Q: The target is a cupin type-2 domain-containing protein from Microbacteriaceae: MNSTSPSNGVVSGADIRIGTGGSRRFVGAEHGAEVSYFFVENQPGEGPGLHWHPYPETWVVIEGIASIAVGEETFVAGAGDTATGPAFIPHRFTNVGDGVLRIIGIHASATIIQTFLDED

The starting minibinder is: DEMTEEEDRERDRALRELDRIERKLRRYGRHPRARDQVRLHLVYIRHLRETARDPSQEAKDQFRRMLEALGRMLERFDRKMRRKGLPSFFDQ

This is the structural model for those sequences.
Amino acid sequence: MNSTSPSNGVVSGADIRIGTGGSRRFVGAEHGAEVSYFFVENQPGEGPGLHWHPYPETWVVIEGIASIAVGEETFVAGAGDTATGPAFIPHRFTNVGDGVLRIIGIHASATIIQTFLDED
Amino acid sequence: DEMTEEEDRERDRALRELDRIERKLRRYGRHPRARDQVRLHLVYIRHLRETARDPSQEAKDQFRRMLEALGRMLERFDRKMRRKGLPSFFDQ
């Protein structure tokens, strides 16, 4: 099945959905874009493991409250807030609210390259 | 010029320390349970070396930040390996 058939320059959210939830992964190289992103929905206490990228990342919190760790610093961000992480510096975020966290992580790269520190 | 010479000496010292760390990582990677994690740290060190070759101020700042992160990553790595029953990385 060919998954690269955009209409009017729009990429359908259904075509980039991860699993059965509302999270989405957009790989820019597949769509003529120079950035990639994850749109992520996390339940309370959820979040990715510690990881890094060879490029910077920008997080925009759409809904909820995130604790974002970048290196040794930790920040609390809510709806409308933006945070950044430099290239190569390990980071993660966790939903510390009592409702859903909706956060978009924008990768300054047309491809997604992630190295998780605790994967075994 | 004086600042550049000092910065070059600091970079060279850091690169020699990375050589030592890399050798220890390769030796420690002989433990099968450490192999994948050692490989991940070696990849990070390769990027550190690449960053050191860029003379821009942005790259110099990045290099310093990555060196600090590597130190913390190695401490985390050591704790994880010890929990798996391996000897301390720092004693190797």

A: Every structure and outcome here is predicted, not measured.

Q: Round one is Met66Gln+Lys84Ile. Binder Met66 rests against target Phe88, and Lys84 forms a salt bridge with target Asp120. Would you expect this to destabilise the complex?

A: Yes, it is likely destabilised, so the start remains the current lead. No reliable pose emerges; losing either the greasy contact or the charge pair could be responsible.

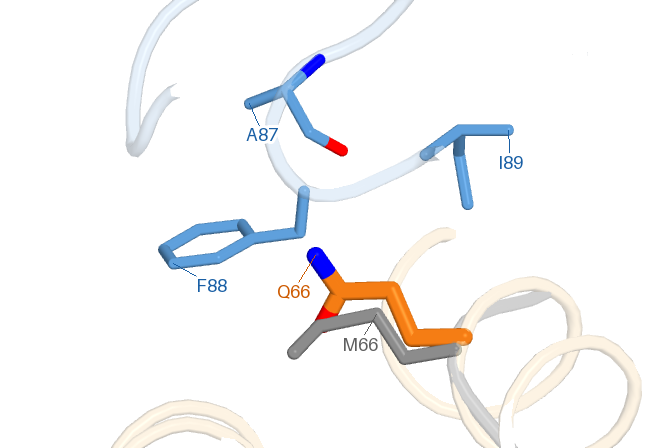
Met66Gln overlaid on the starting pose, with the old side chain gray, the new one orange, and target Ala87, Phe88 and Ile89 blue. Dashes in these pictures mark polar contacts in a single prediction; the description keeps to bonds found in a majority of the models.

Q: Met66Phe+Arg72Met changes the same methionine and binder Arg72, which pairs with target Glu72. Is this a stronger binder?

A: No, it's predicted to be weaker, and its placement is uncertain. A rigid ring may fit poorly beside target Phe88, and methionine cannot keep the salt bridge.

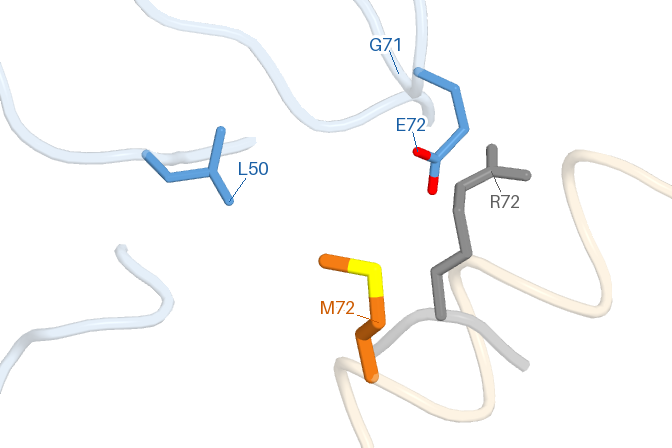
Arg72Met near target Leu50 and Glu72.

Q: Leu40Ala+Met66Phe repeats that ring and trims Leu40, which touches target Thr115. Stronger or weaker than the current lead?

A: Weaker, by prediction, with no dependable pose. Met66Phe is a shared suspect, but neither round isolates it.

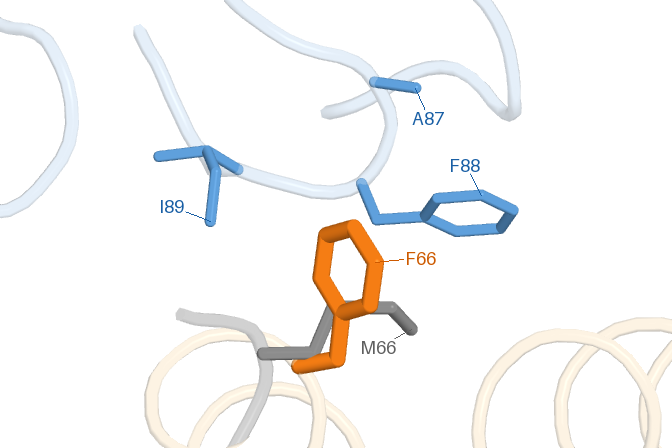
Met66Phe near target Phe88 and Ile89.

Q: Binder Tyr44 lies against target Trp52 and Phe88 and hydrogen-bonds to the latter's backbone. How does Tyr44Ile affect the bound state?

A: The modelled bound state is destabilised. The new contacts are unclear, but isoleucine lacks both the ring and the hydroxyl that seem to suit this aromatic patch.

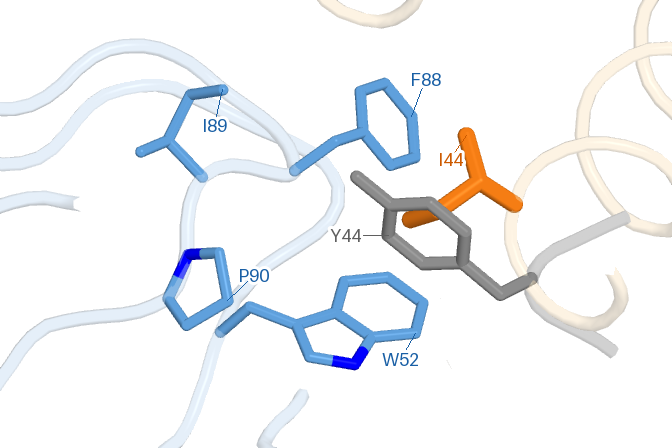
Tyr44Ile near target Trp52 and Phe88.

Q: In Asp36Leu+Met73Gln, Asp36 has no steady partner, while Met73 touches target Pro90 and Leu117. Would you expect destabilisation?

A: Yes, that is likely. The pose is unresolved, though polar glutamine plausibly suits those nonpolar neighbours less well. Asp36Leu may also contribute.

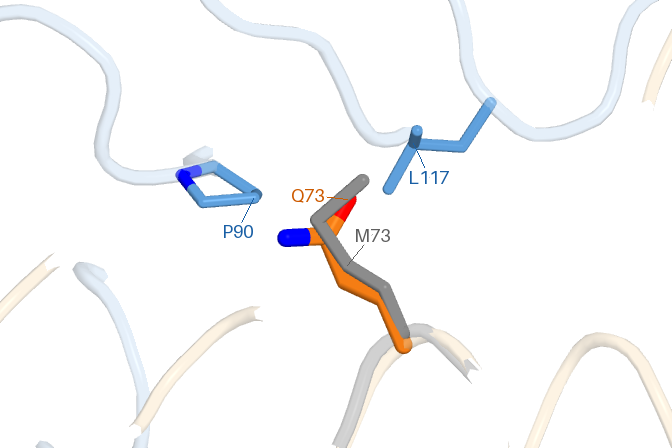
Met73Gln overlaid on the starting pose, near target Pro90 and Leu117.

Q: Met3Arg+Arg76Ala changes Met3, which makes no lasting contact, and Arg76, which touches target Leu50 and pairs with target Asp118. Does it bind more strongly?

A: No, predicted binding is weaker, without a trustworthy pose. Alanine probably forfeits both of arginine's interactions, although the mutations aren't separated.

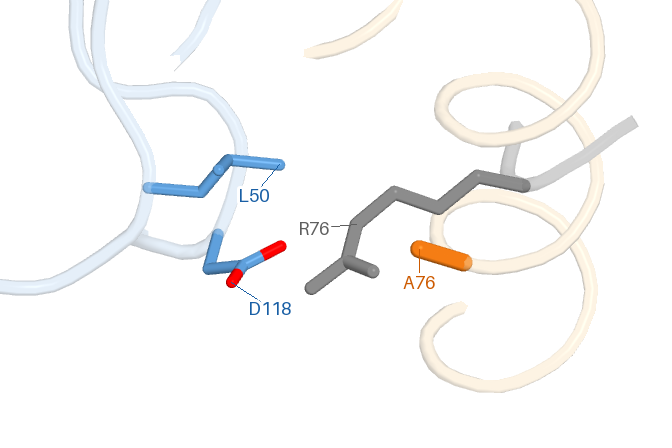
Arg76Ala near target Leu50 and Asp118.

Q: Tyr44Phe+Ala69Leu removes the hydroxyl that bonds to target Phe88 and enlarges Ala69, which grazes target Ile89 and Pro90. Stronger or weaker?

A: Weaker in the prediction, with uncertain geometry. The missing hydrogen bond or crowding by leucine could explain it.

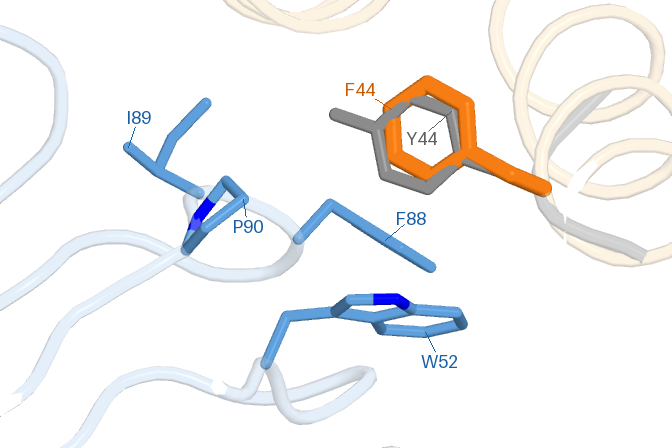
Tyr44Phe overlaid on the starting pose, near target Trp52 and Phe88.

Q: Binder Val43 sits against target Trp52, and Arg65 brushes target Pro86 and Ile89. What does Val43Trp+Arg65Ser do to the bound state?

A: It is likely destabilised. Tryptophan may be too bulky for valine's place, but with paired mutations and no clear pose, that is conjecture.

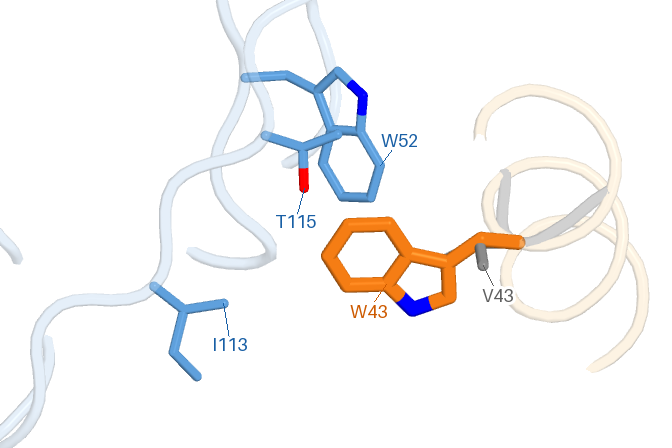
Val43Trp overlaid on the starting pose, near target Trp52 and Thr115.

Q: Arg76Lys keeps the positive charge where arginine meets target Leu50 and Asp118. Would you expect it to destabilise the complex?

A: Yes, the complex is likely destabilised, and lysine can't be placed reliably. Charge alone seems insufficient; arginine's reach and broad hydrogen-bonding tip may matter.

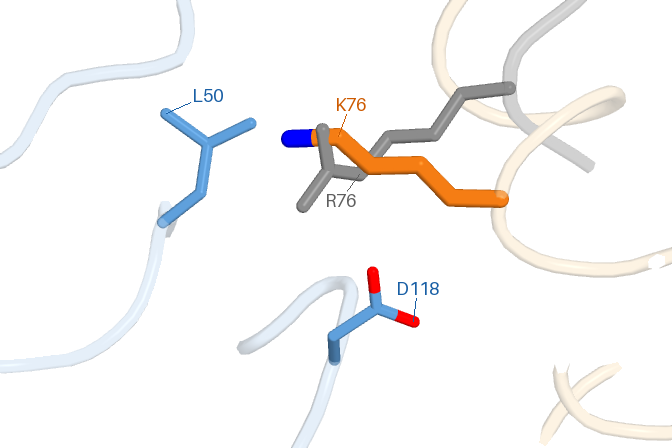
Arg76Lys near target Leu50 and Asp118.

Q: Arg72Pro+Arg76Glu replaces the arginines paired with target Glu72 and Asp118. Is this a stronger binder?

A: No, it's expected to be weaker, so the start still leads. No settled pose is available, but proline can disrupt helix 3, and glutamate may repel target Asp118.

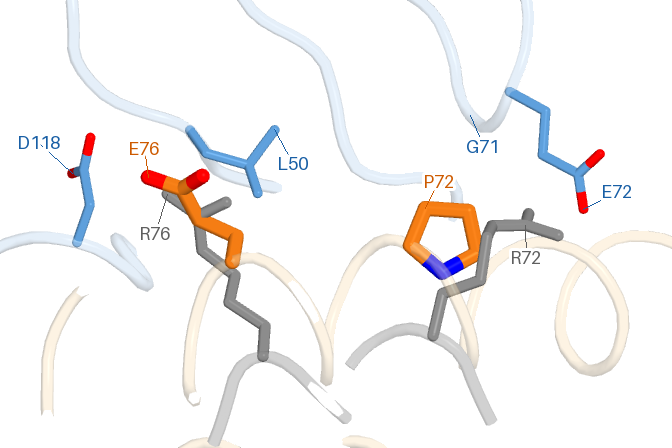
Arg72Pro+Arg76Glu near target Leu50, Glu72 and Asp118.

Q: Leu40Lys puts a charge on helix 2, where leucine touches target Thr115. Which describes it better, stronger or weaker?

A: A far stronger binder, by prediction, and it becomes the current lead. Lys40 keeps the Thr115 contact and hydrogen-bonds to the backbone of target Phe116. Binder Gln37 also gains hydrogen bonds to target Asp120 and the Glu119 backbone. Lysine's carbon chain probably stands in for leucine, while its amine secures this acidic loop.

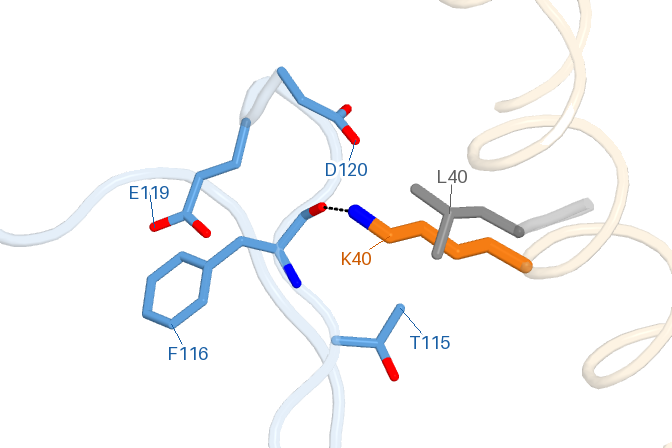
Leu40Lys near target Thr115, Phe116, Glu119 and Asp120.

Q: How would you characterise Met66Glu, which replaces the methionine against target Phe88?

A: The computed bound state is greatly destabilised, with no credible pose. Burying a negative charge against an aromatic ring is probably costly.

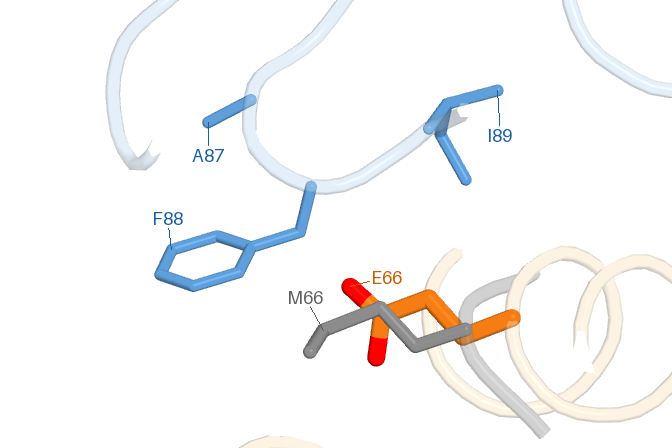
Met66Glu near target Ala87, Phe88 and Ile89.

Q: In the current lead, Arg65 skims target Pro86 and Ile89, and Arg72 leans on target Glu72. Would Arg65Thr+Arg72Ala destabilise the complex?

A: No, stability likely stays about the same, and the pair isn't kept. Thr65 settles against target Ile89, Ala72 hardly reaches Glu72, and binder Gln37 loses its bond to target Asp120. Gains and losses may cancel.

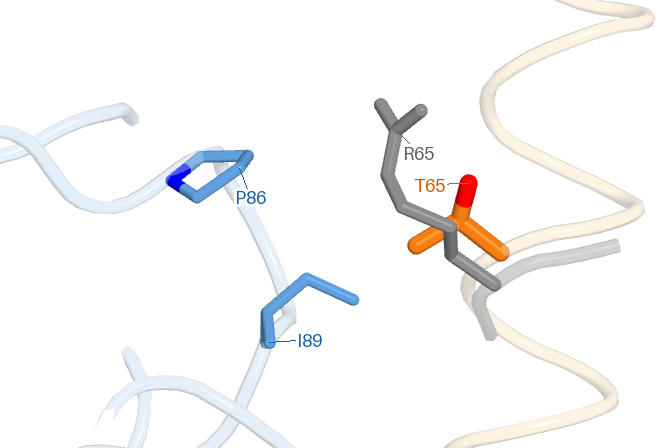
Arg65Thr near target Pro86 and Ile89.

Q: Arg76Met+Lys84Asn replaces the arginine on target Leu50 and Asp118, and a lysine now just brushing target Asp120. Is it stronger?

A: No, it's a weaker binder in the model. Met76 keeps the Leu50 contact without the salt bridge, and Asn84 has no steady partner. Binder Gln37 loses bonds to target Leu117 and Asp120, and Met73 leaves target Pro90. Nonpolar contact alone seems a poor substitute at position 76, though Lys84Asn may share the blame.

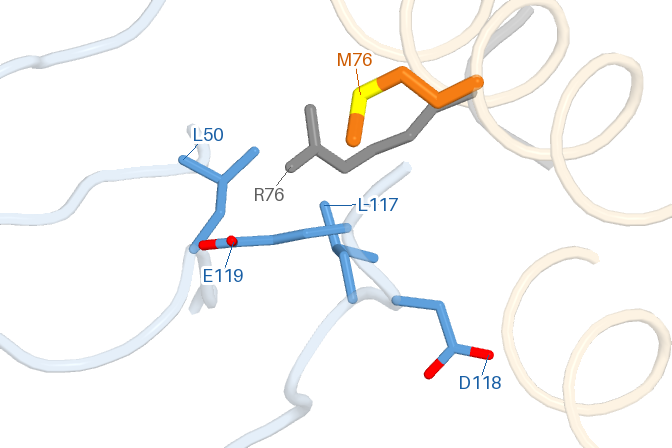
Arg76Met near target Leu50 and Asp118.

Q: Gln37Asn+Arg76Pro changes that same arginine and Gln37, which bonds to the target's Asp120 and the backbone of Leu117 and Glu119. Stronger or weaker?

A: Far weaker, as modelled. Asn37 only grazes target Glu119 and Asp120, and Pro76 makes no lasting contact. Asparagine is probably too short for those bonds, while proline removes the salt bridge and may distort helix 3.

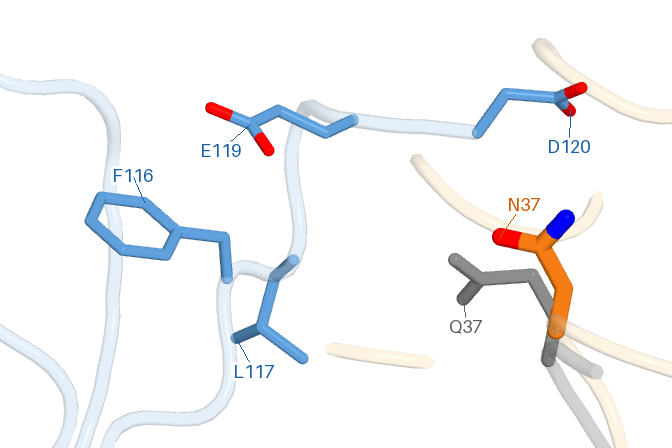
Gln37Asn near target Leu117, Glu119 and Asp120.

Q: On helix 3, Gln62 lightly touches target Ala87 and Phe88, while Glu68 has no steady partner. What is the impact of Gln62Met+Glu68Arg?

A: The predicted bound state is stabilised, making this the current lead. Binder Met62 and Arg65 both nestle against target Ile89, and Arg68 just reaches target Glu72. Better hydrophobic contact, a more suitable charge, or both may help.

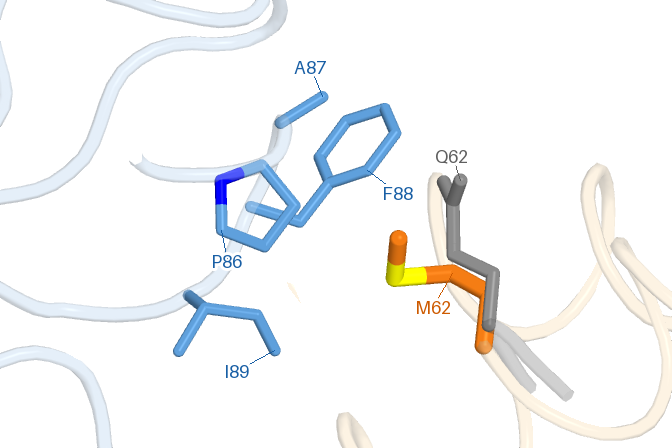
Gln62Met near target Ala87, Phe88 and Ile89.

Q: Asp36Lys+Met62Leu replaces an aspartate now grazing target Asp120 and the methionine on target Ile89. Would you expect destabilisation?

A: No, the complex is likely stabilised, and both mutations carry forward. Lys36 lies against Asp120, Leu62 keeps the Ile89 contact, and binder Arg68 gains a salt bridge with target Glu72. The charge reversal may relieve repulsion, and leucine may fit with less loss of flexibility, but their effects can't be separated.

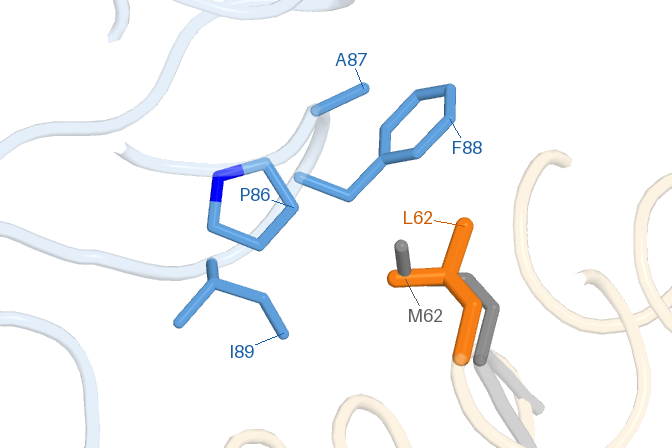
Met62Leu near target Phe88 and Ile89.

Q: Leu62Ala+Arg72Trp shrinks the leucine on target Ile89 and replaces the arginine paired with target Glu72. Is this a stronger binder?

A: No, it's computed to be weaker. Trp72 spreads over target Leu50, Glu72 and Pro90, and binder Met73 regains Pro90, but Ala62 loses touch with the target. Binder Arg65 also loses its packing against Ile89, Ala69 its packing against Pro90, and Arg68 its salt bridge. The new contacts apparently don't repay those losses.

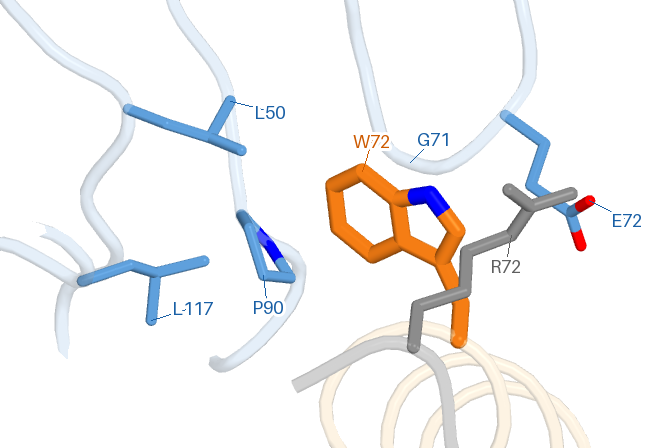
Arg72Trp near target Leu50, Glu72 and Pro90.

Q: Which design ranks best overall?

A: Asp36Lys+Leu40Lys+Gln62Leu+Glu68Arg, predicted to bind far better than the start: DEMTEEEDRERDRALRELDRIERKLRRYGRHPRARKQVRKHLVYIRHLRETARDPSQEAKDLFRRMLRALGRMLERFDRKMRRKGLPSFFDQ

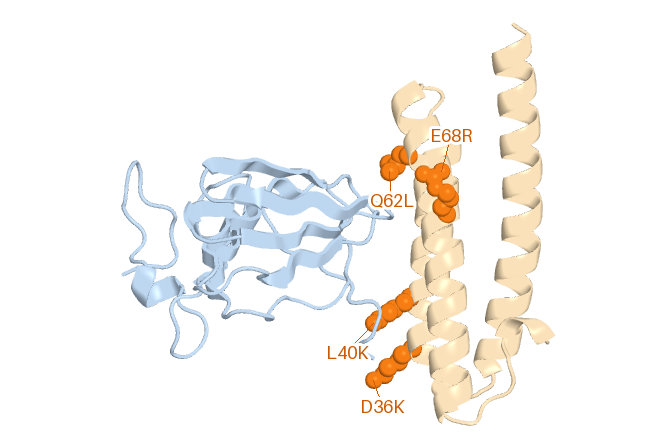
The final complex, with the target pale blue, the binder pale orange and side chains that differ from the start as orange spheres.

Q: What does this target want from a binder?

A: The predictions favor positive charges and hydrogen-bond donors along the target's loop from Thr115 to Asp120. Binder Lys40 has the clearest support, bonding to the loop's backbone alongside Gln37. Binder Arg76 pairs with target Asp118, while Lys36, Lys80 and Lys84 meet target Asp120. Binder Arg68 and Arg72 pair with target Glu72, though Arg72 appears more dispensable.

They also favor aromatic and hydrophobic cover: binder Tyr44 and His47 on target Trp52 and Phe88, Met66 on Phe88, Leu62 on Ile89, Ala69 on Pro90, and Met73 on Leu117.

Single mutations argue against glutamate at binder position 66, isoleucine at 44, and even lysine at 76. Less directly, paired mutations argue against shortening Gln37 or Leu62, enlarging Val43, and putting proline in helix 3.